The starting design was a 124-residue nanobody (VHH) modelled against a BetR N-terminal domain-containing transcription regulator from Rathayibacter. All structures and binding outcomes here were in silico predictions, not measurements.

Target sequence: MNDALHPDPGTAVVIDAVNRSHRSHASIARSLGISDSTMHRKMTCKSPMTVAEADRICRTLRTTFSAELRRAQV

Starting design: AVQLQASGGGFVQPGGSLRLSCAASGFTADNYPMGWFRQAPGKEREFVSYIGAYGAGTYYADSVKGRFTISRDNSKNTVYLQMNSLRAEDTATYYCAKGSLAGPYDSADSVDYWGQGTQVTVSS

Predicted starting complex, target first:
Amino acid sequence: MNDALHPDPGTAVVIDAVNRSHRSHASIARSLGISDSTMHRKMTCKSPMTVAEADRICRTLRTTFSAELRRAQV
Amino acid sequence: AVQLQASGGGFVQPGGSLRLSCAASGFTADNYPMGWFRQAPGKEREFVSYIGAYGAGTYYADSVKGRFTISRDNSKNTVYLQMNSLRAEDTATYYCAKGSLAGPYDSADSVDYWGQGTQVTVSS
Repeated sequence: MNDALHPDPGTAVVIDAVNRSHRSHASIARSLGISDSTMHRKMTCKSPMTVAEADRICRTLRTTFSAELRRAQV
Repeated sequence: AVQLQASGGGFVQPGGSLRLSCAASGFTADNYPMGWFRQAPGKEREFVSYIGAYGAGTYYADSVKGRFTISRDNSKNTVYLQMNSLRAEDTATYYCAKGSLAGPYDSADSVDYWGQGTQVTVSS
């Protein structure tokens, strides 16, 4: 199995929240003060996402990482 | 090599039920967004349902909410679409899809790989 570029469960929760929001990666990146390429690498698992980053992304979506983990039951 | 084998289509009367299966090989299906799209003759391929990596979320087109349920069986590396209360407008070829990690869940442009499709025909 080729598993090199796939999320861990926590990252999957953030990806789901972003997709559910229908917000563009560029708009979220602007809210966070990071480049579009940095955001893209995190969303495609080319760079690791820390718990702090996951929570910052969720807060741009008016939620929290902990709330999204509870909702997803992962 | 990535392969998606869809099956379970057939002929059914309105109000009937079918369960579609999508057996994945060459990758672990639970690690990726997986979904179903459908295409009726003369129409563009349209979103039906998605399940996120690790079951992080499920999504349905408005036209199928409450009637269709997407699920995953990781022991078989297989995604299912349970279709209940079928209607004539559900007649289409149904395609299993391995989604992009970054893409919106309801866009065909975000699909990394397509299955070959299975025909569902709902007629009285």

All three of the binder's complementarity-determining regions (CDRs) touched the target; numbering is sequential along each chain. In CDR1, T28, N31 and Y32 met the target's N-terminal loop at D3, L5 and H6. In CDR2, Y54 lay where that loop entered a helix, while A56 and Y59 followed the helix from target A12 to R20. In CDR3, L101 sat against target P7, T44 and C45, A102 reached target H25, and Y105 rested on target N19.

The first variant was Y54R/Y105V. Y54 had hydrogen-bonded to target H6 and the P7 backbone and covered P7, D8, P9 and A12, while Y105 had touched target N19. Predicted affinity decreased, and no reliable pose emerged. Lost aromatic packing was a plausible cause, although the two mutations could not be separated.

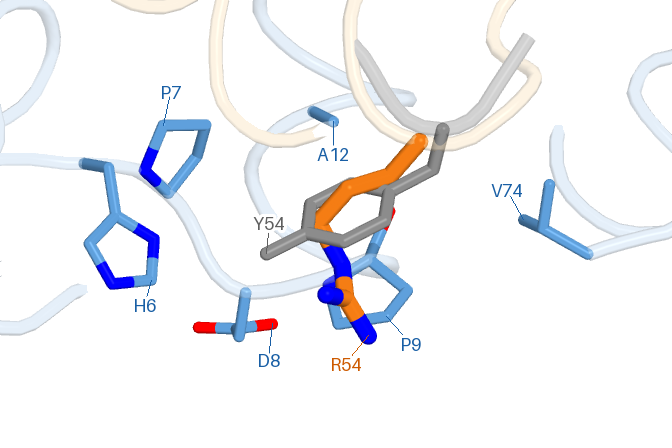
Y54R laid onto the earlier pose near target H6, P7, P9 and A12, with the old side chain gray, the new one orange and target residues blue. Dashes in these pictures mark polar contacts in a single prediction; some don't hold up in repeat predictions, and the text doesn't count them.

Y59W/G103V replaced a tyrosine that hydrogen-bonded to target D16 and lay against R20, along with a glycine that grazed target N19. Predicted binding was weaker, and the binder's placement was uncertain. Either larger side chain may have fitted poorly against the helix.

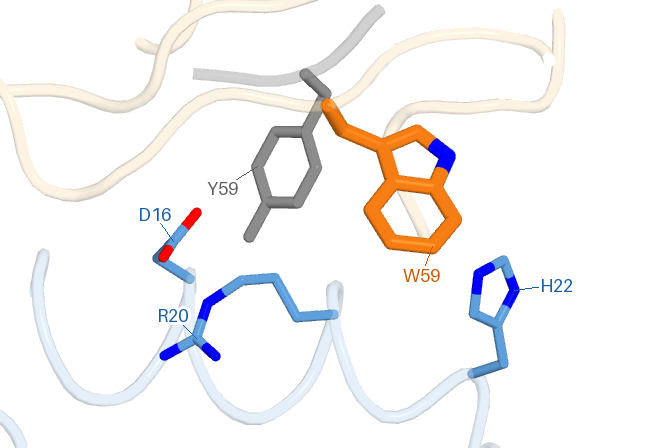
Y59W beside target D16, R20 and H22.

N31S/L101Y altered the asparagine touching target H6 and the leucine contacting target P7, T44 and C45. The pair was expected to reduce affinity and gave no dependable complex. A rigid ring may not have suited the space that leucine occupied.

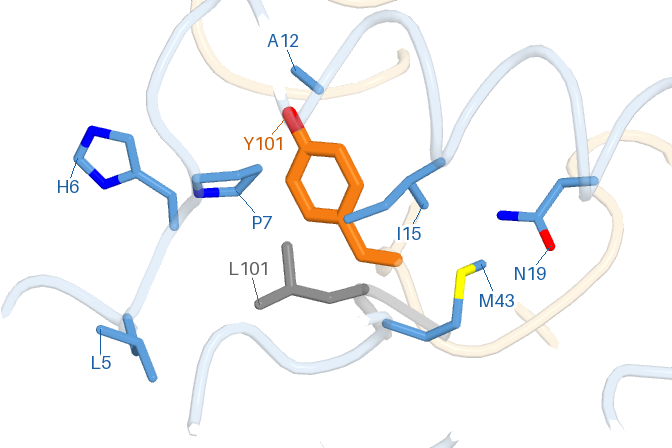
L101Y among target residues including P7, I15 and M43.

Y59S/G103Q removed the ring next to target D16 and R20 and added a side chain near target N19. Predicted affinity was about the same, so the starting design remained the running best. S59 made no lasting contact and Q103 only brushed N19, but binder Y50 gained a hydrogen bond to D16, which may have compensated.

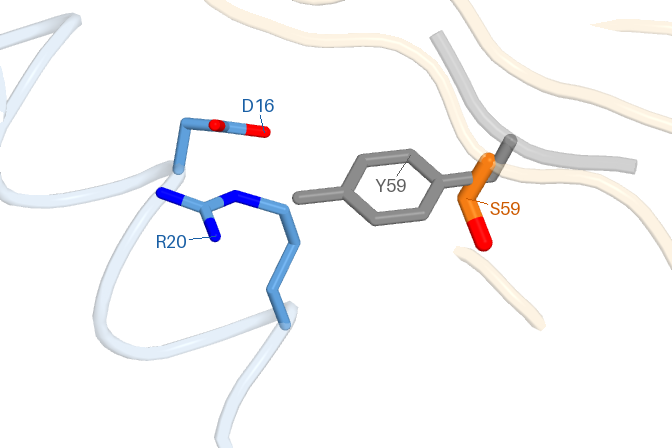
Y59S beside target D16 and R20.

In Y105F/D106P, the original tyrosine had rested on target N19 and the aspartate had skimmed target H22. The mutations were predicted to be harmful, and the pose was unresolved. Proline may have distorted CDR3, or the tyrosine hydroxyl may have mattered.

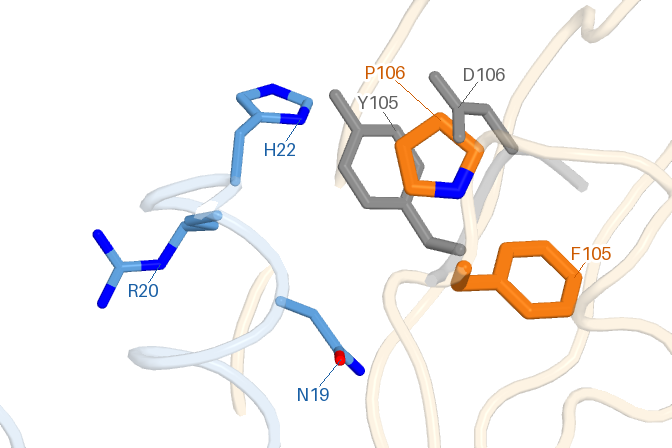
Y105F/D106P near target N19, R20 and H22.

N31S/L101P again changed the residues facing target H6 and the P7/T44/C45 patch. Predicted affinity fell, with no trustworthy pose. Like tyrosine, proline may have been a poor substitute for leucine's packing, but N31S was present in both variants and could also have explained both losses.

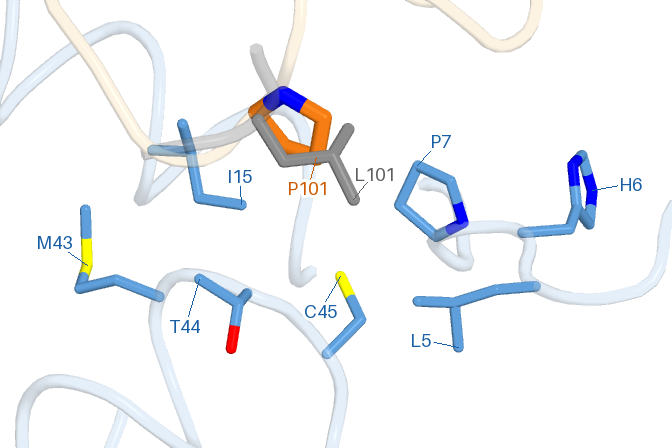
L101P near target P7, M43, T44 and C45.

G57Y/A102N enlarged a glycine in faint contact with target D16 and an alanine whose backbone hydrogen-bonded to target H25. Predicted binding weakened, and the binder could not be placed reliably. Crowding at either small residue was a possible reason.

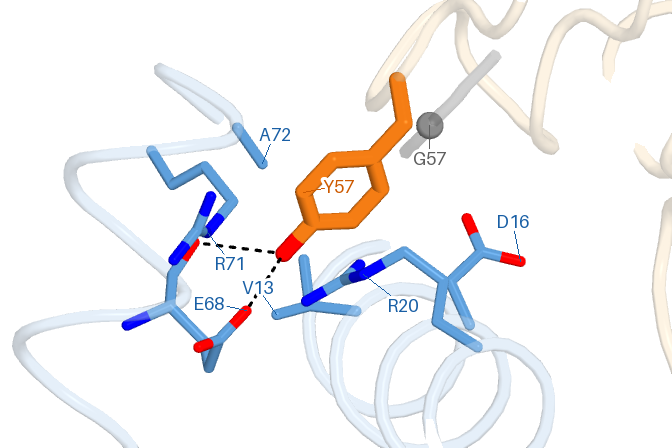
G57Y near target V13, D16, R20 and R71.

Y32S/Y54V replaced two rings along the target's N-terminal loop: Y32 had hydrogen-bonded to the L5 backbone and touched H6, and Y54 had covered P7 to P9 and A12. This variant was expected to reduce affinity. No convincing pose remained, perhaps because the smaller side chains offered the loop too little surface.

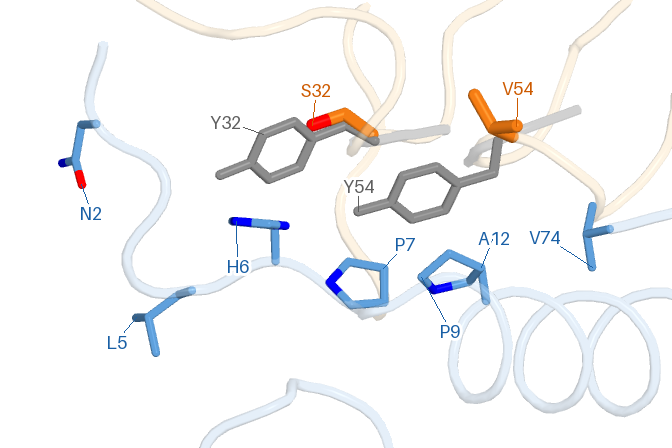
Y32S/Y54V laid onto the earlier pose near target L5, H6, P7, P9 and A12.

T58R/G99M changed one residue each in CDR2 and CDR3, neither in sustained contact with the target. Predicted affinity increased, and this variant became the running best. The new side chains also lacked stable contacts. Elsewhere, binder Y59 gained a hydrogen bond to target R20, and A102 lost its bond to target H25. An indirect effect on loop shape was possible, but neither mutation could be credited alone.

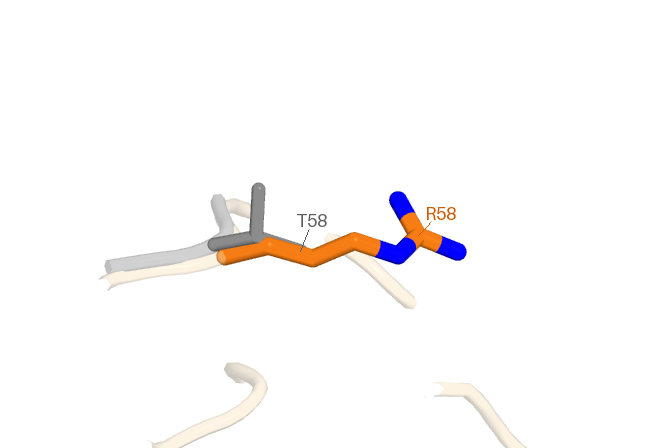
T58R, with no target residue close enough to be drawn.

On that background, A102G trimmed an alanine that now only grazed target N19, H25 and T44. It was predicted to be harmless but offered no clear gain and was not kept. The G102 backbone hydrogen-bonded to target H25 and the M43 backbone, and L101 reached target L5, while A56 lost its packing against target D16. These changes may have offset one another.

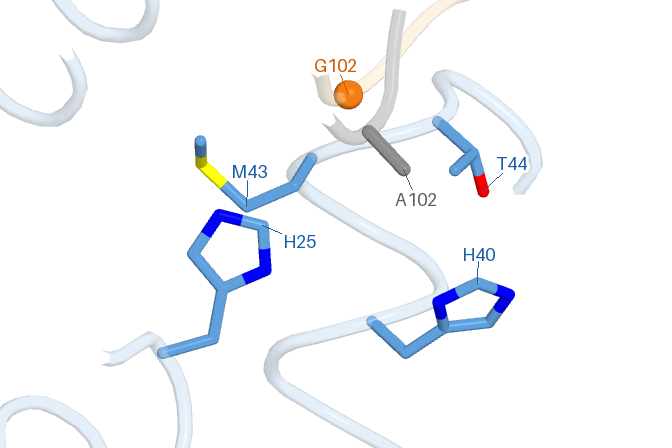
A102G near target H25, H40, M43 and T44.

P104R replaced a CDR3 proline that lightly touched target N19. Predicted binding was much stronger, and the mutation joined T58R/G99M in the running best. R104 itself only skimmed target H22. Binder N31 gained a hydrogen bond to target H6, and Y59 gained one to the target D16 backbone, along with packing against N19. Y59 lost its bond to target R20, and both Y59 and A56 lost packing against D16. Removing proline's constraint may have let the binder settle differently, since arginine's own contact did not explain so large a gain.

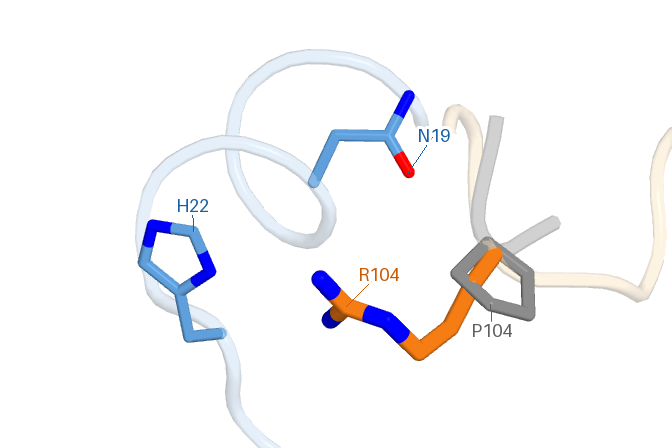
P104R near target N19 and H22.

N31G/Y32W changed two residues that lay against target H6, with N31 also hydrogen-bonded to it. Predicted affinity decreased sharply. W32 still met H6, but G31 only brushed H6 and P7. R104 gained a hydrogen bond to target H22, and Y59 lost its packing against target N19. The missing asparagine contacts, a looser backbone or tryptophan's bulk could each have contributed.

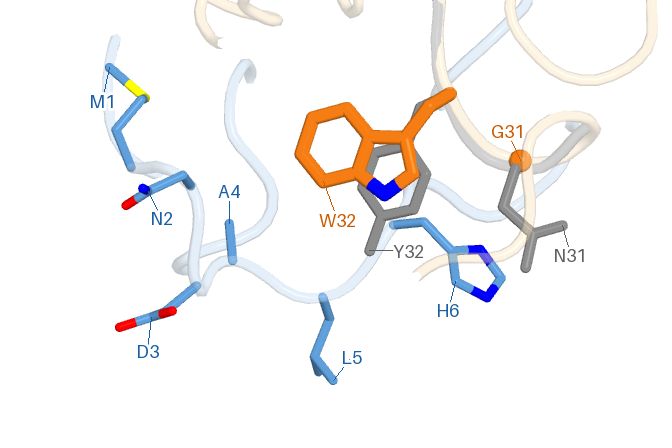
N31G/Y32W beside target M1 through H6.

A56S added a hydroxyl to the alanine resting against target A12. The mutation was predicted to be harmful. Serine kept the same contact, so the contacts did not explain the loss, although burying a polar group against a nonpolar patch may have been costly.

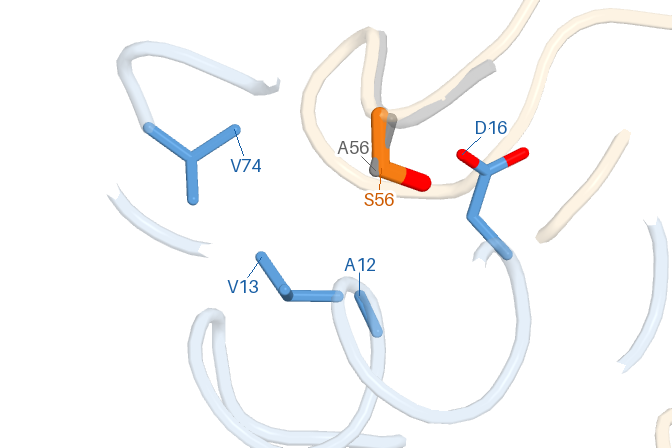
A56S near target A12, V13, D16 and V74.

N31D put a carboxylate in place of the amide that touched and hydrogen-bonded to target H6. Predicted binding was weaker. D31 retained the packing but lost the hydrogen bond, and its negative charge may have been unfavorable near target D3.

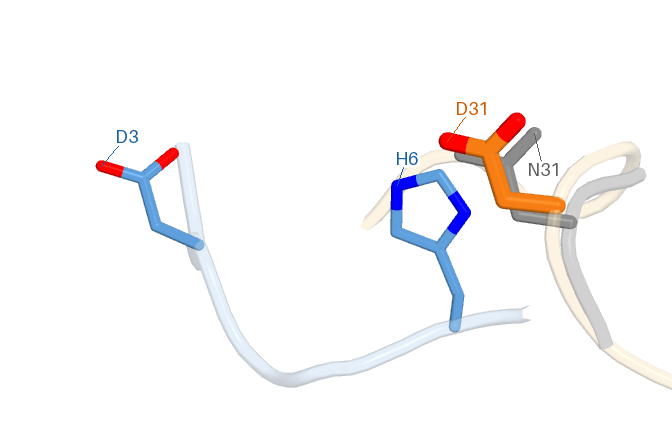
N31D beside target D3 and H6.

D30N/Y32F neutralized an aspartate with no persistent target contact and removed the hydroxyl from the ring touching target H6. The pair was expected to enhance affinity and was carried into the running best. F32 spread across target A4, L5 and H6, although N31 lost its hydrogen bond to H6, suggesting that this bond was dispensable. Broader packing or less negative charge near the acidic loop may have helped; the two were not tested separately.

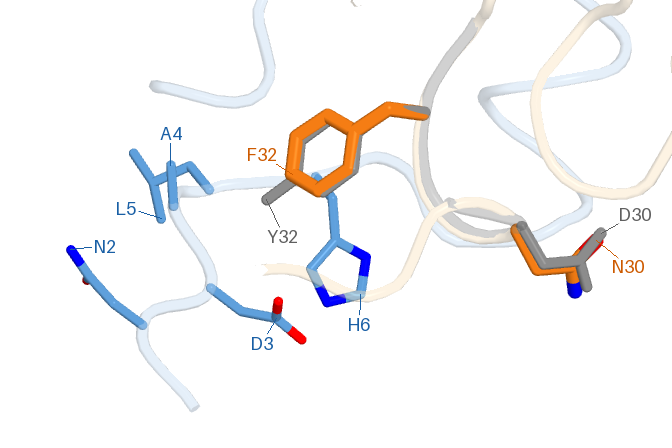
D30N/Y32F beside target N2 through H6.

Y54T replaced the ring that hydrogen-bonded to the target P7 backbone and contacted P7, D8, P9, A12 and V74. Predicted affinity dropped steeply, and no reliable pose was found. Threonine was probably too short to span this surface, consistent with the earlier losses in variants carrying arginine or valine here.

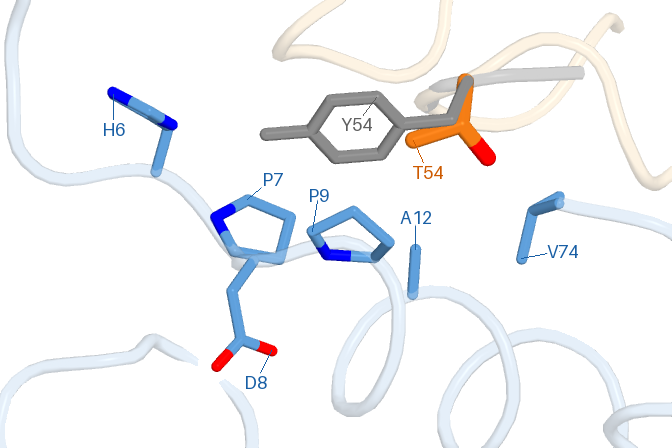
Y54T laid onto the earlier pose near target H6 through P9, A12 and V74.

T28S/Y59R changed a threonine grazing target D3 and the tyrosine that hydrogen-bonded to the side chain and backbone of target D16 while resting on N19. Predicted binding was much weaker. S28 still grazed D3. R59 kept the backbone bond and formed a salt bridge with D16, but lay against the like-charged target R20. Binder Y50 lost a hydrogen bond to target N19 and Y54 lost its packing against target V74, while A56 gained contact with target V13. Repulsion and these shifts may have outweighed the salt bridge.

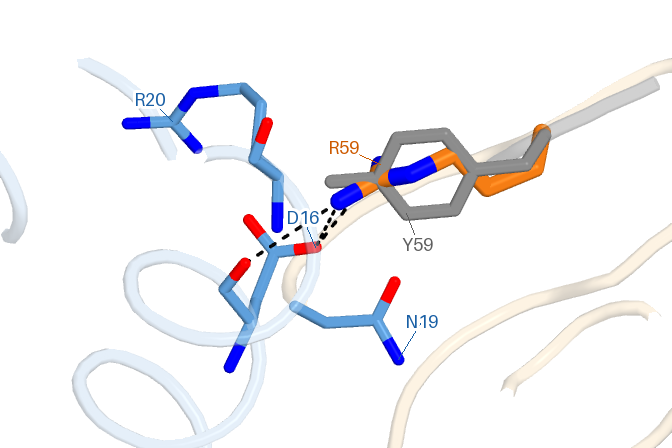
Y59R beside target D16, N19 and R20.

The best design overall was D30N/Y32F/T58R/G99M/P104R, with much stronger predicted binding than the start and a confidently modelled interface.

Final sequence: AVQLQASGGGFVQPGGSLRLSCAASGFTANNFPMGWFRQAPGKEREFVSYIGAYGAGRYYADSVKGRFTISRDNSKNTVYLQMNSLRAEDTATYYCAKMSLAGRYDSADSVDYWGQGTQVTVSS

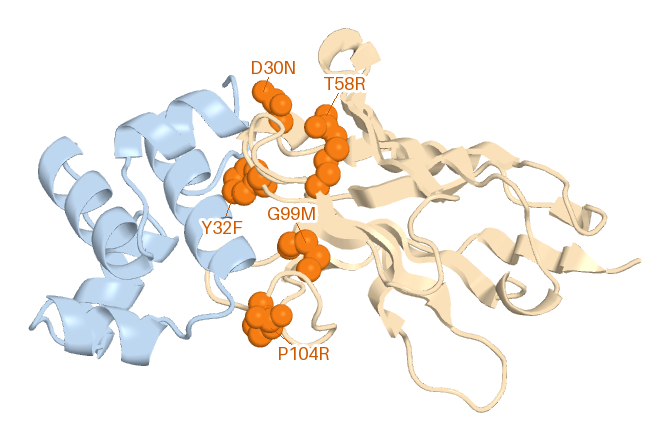
The final complex, with the target pale blue, the binder pale orange and side chains that differ from the start as orange spheres.

The predictions favored a binder that covered the target's N-terminal loop and adjoining helix with aromatic and nonpolar side chains. The clearest preferences were tyrosine at binder position 54, spanning target P7 to P9, A12 and V74, and a small nonpolar residue at 56 against target A12. In CDR1, they favored neutral N30 and N31, with F32 along target A4 to H6. Binder Y50, Y59 and Y105 supplied hydrogen bonds and packing around target D16, N19 and H22, although serine at 59 was tolerated in one early pair. Leucine at 101 bridged target P7 and T44, but was never varied alone.

Positions with little direct contact also mattered, with arginine preferred over proline at 104 and R58/M99 favored as a pair. The predictions argued against shrinking Y54, adding a hydroxyl at 56 or placing a negative charge at 31. Less certainly, because the mutations were paired, they disfavored a positive charge at 59 beside target R20, G31 with W32, added bulk at 57 and 102, and proline at 101 or 106.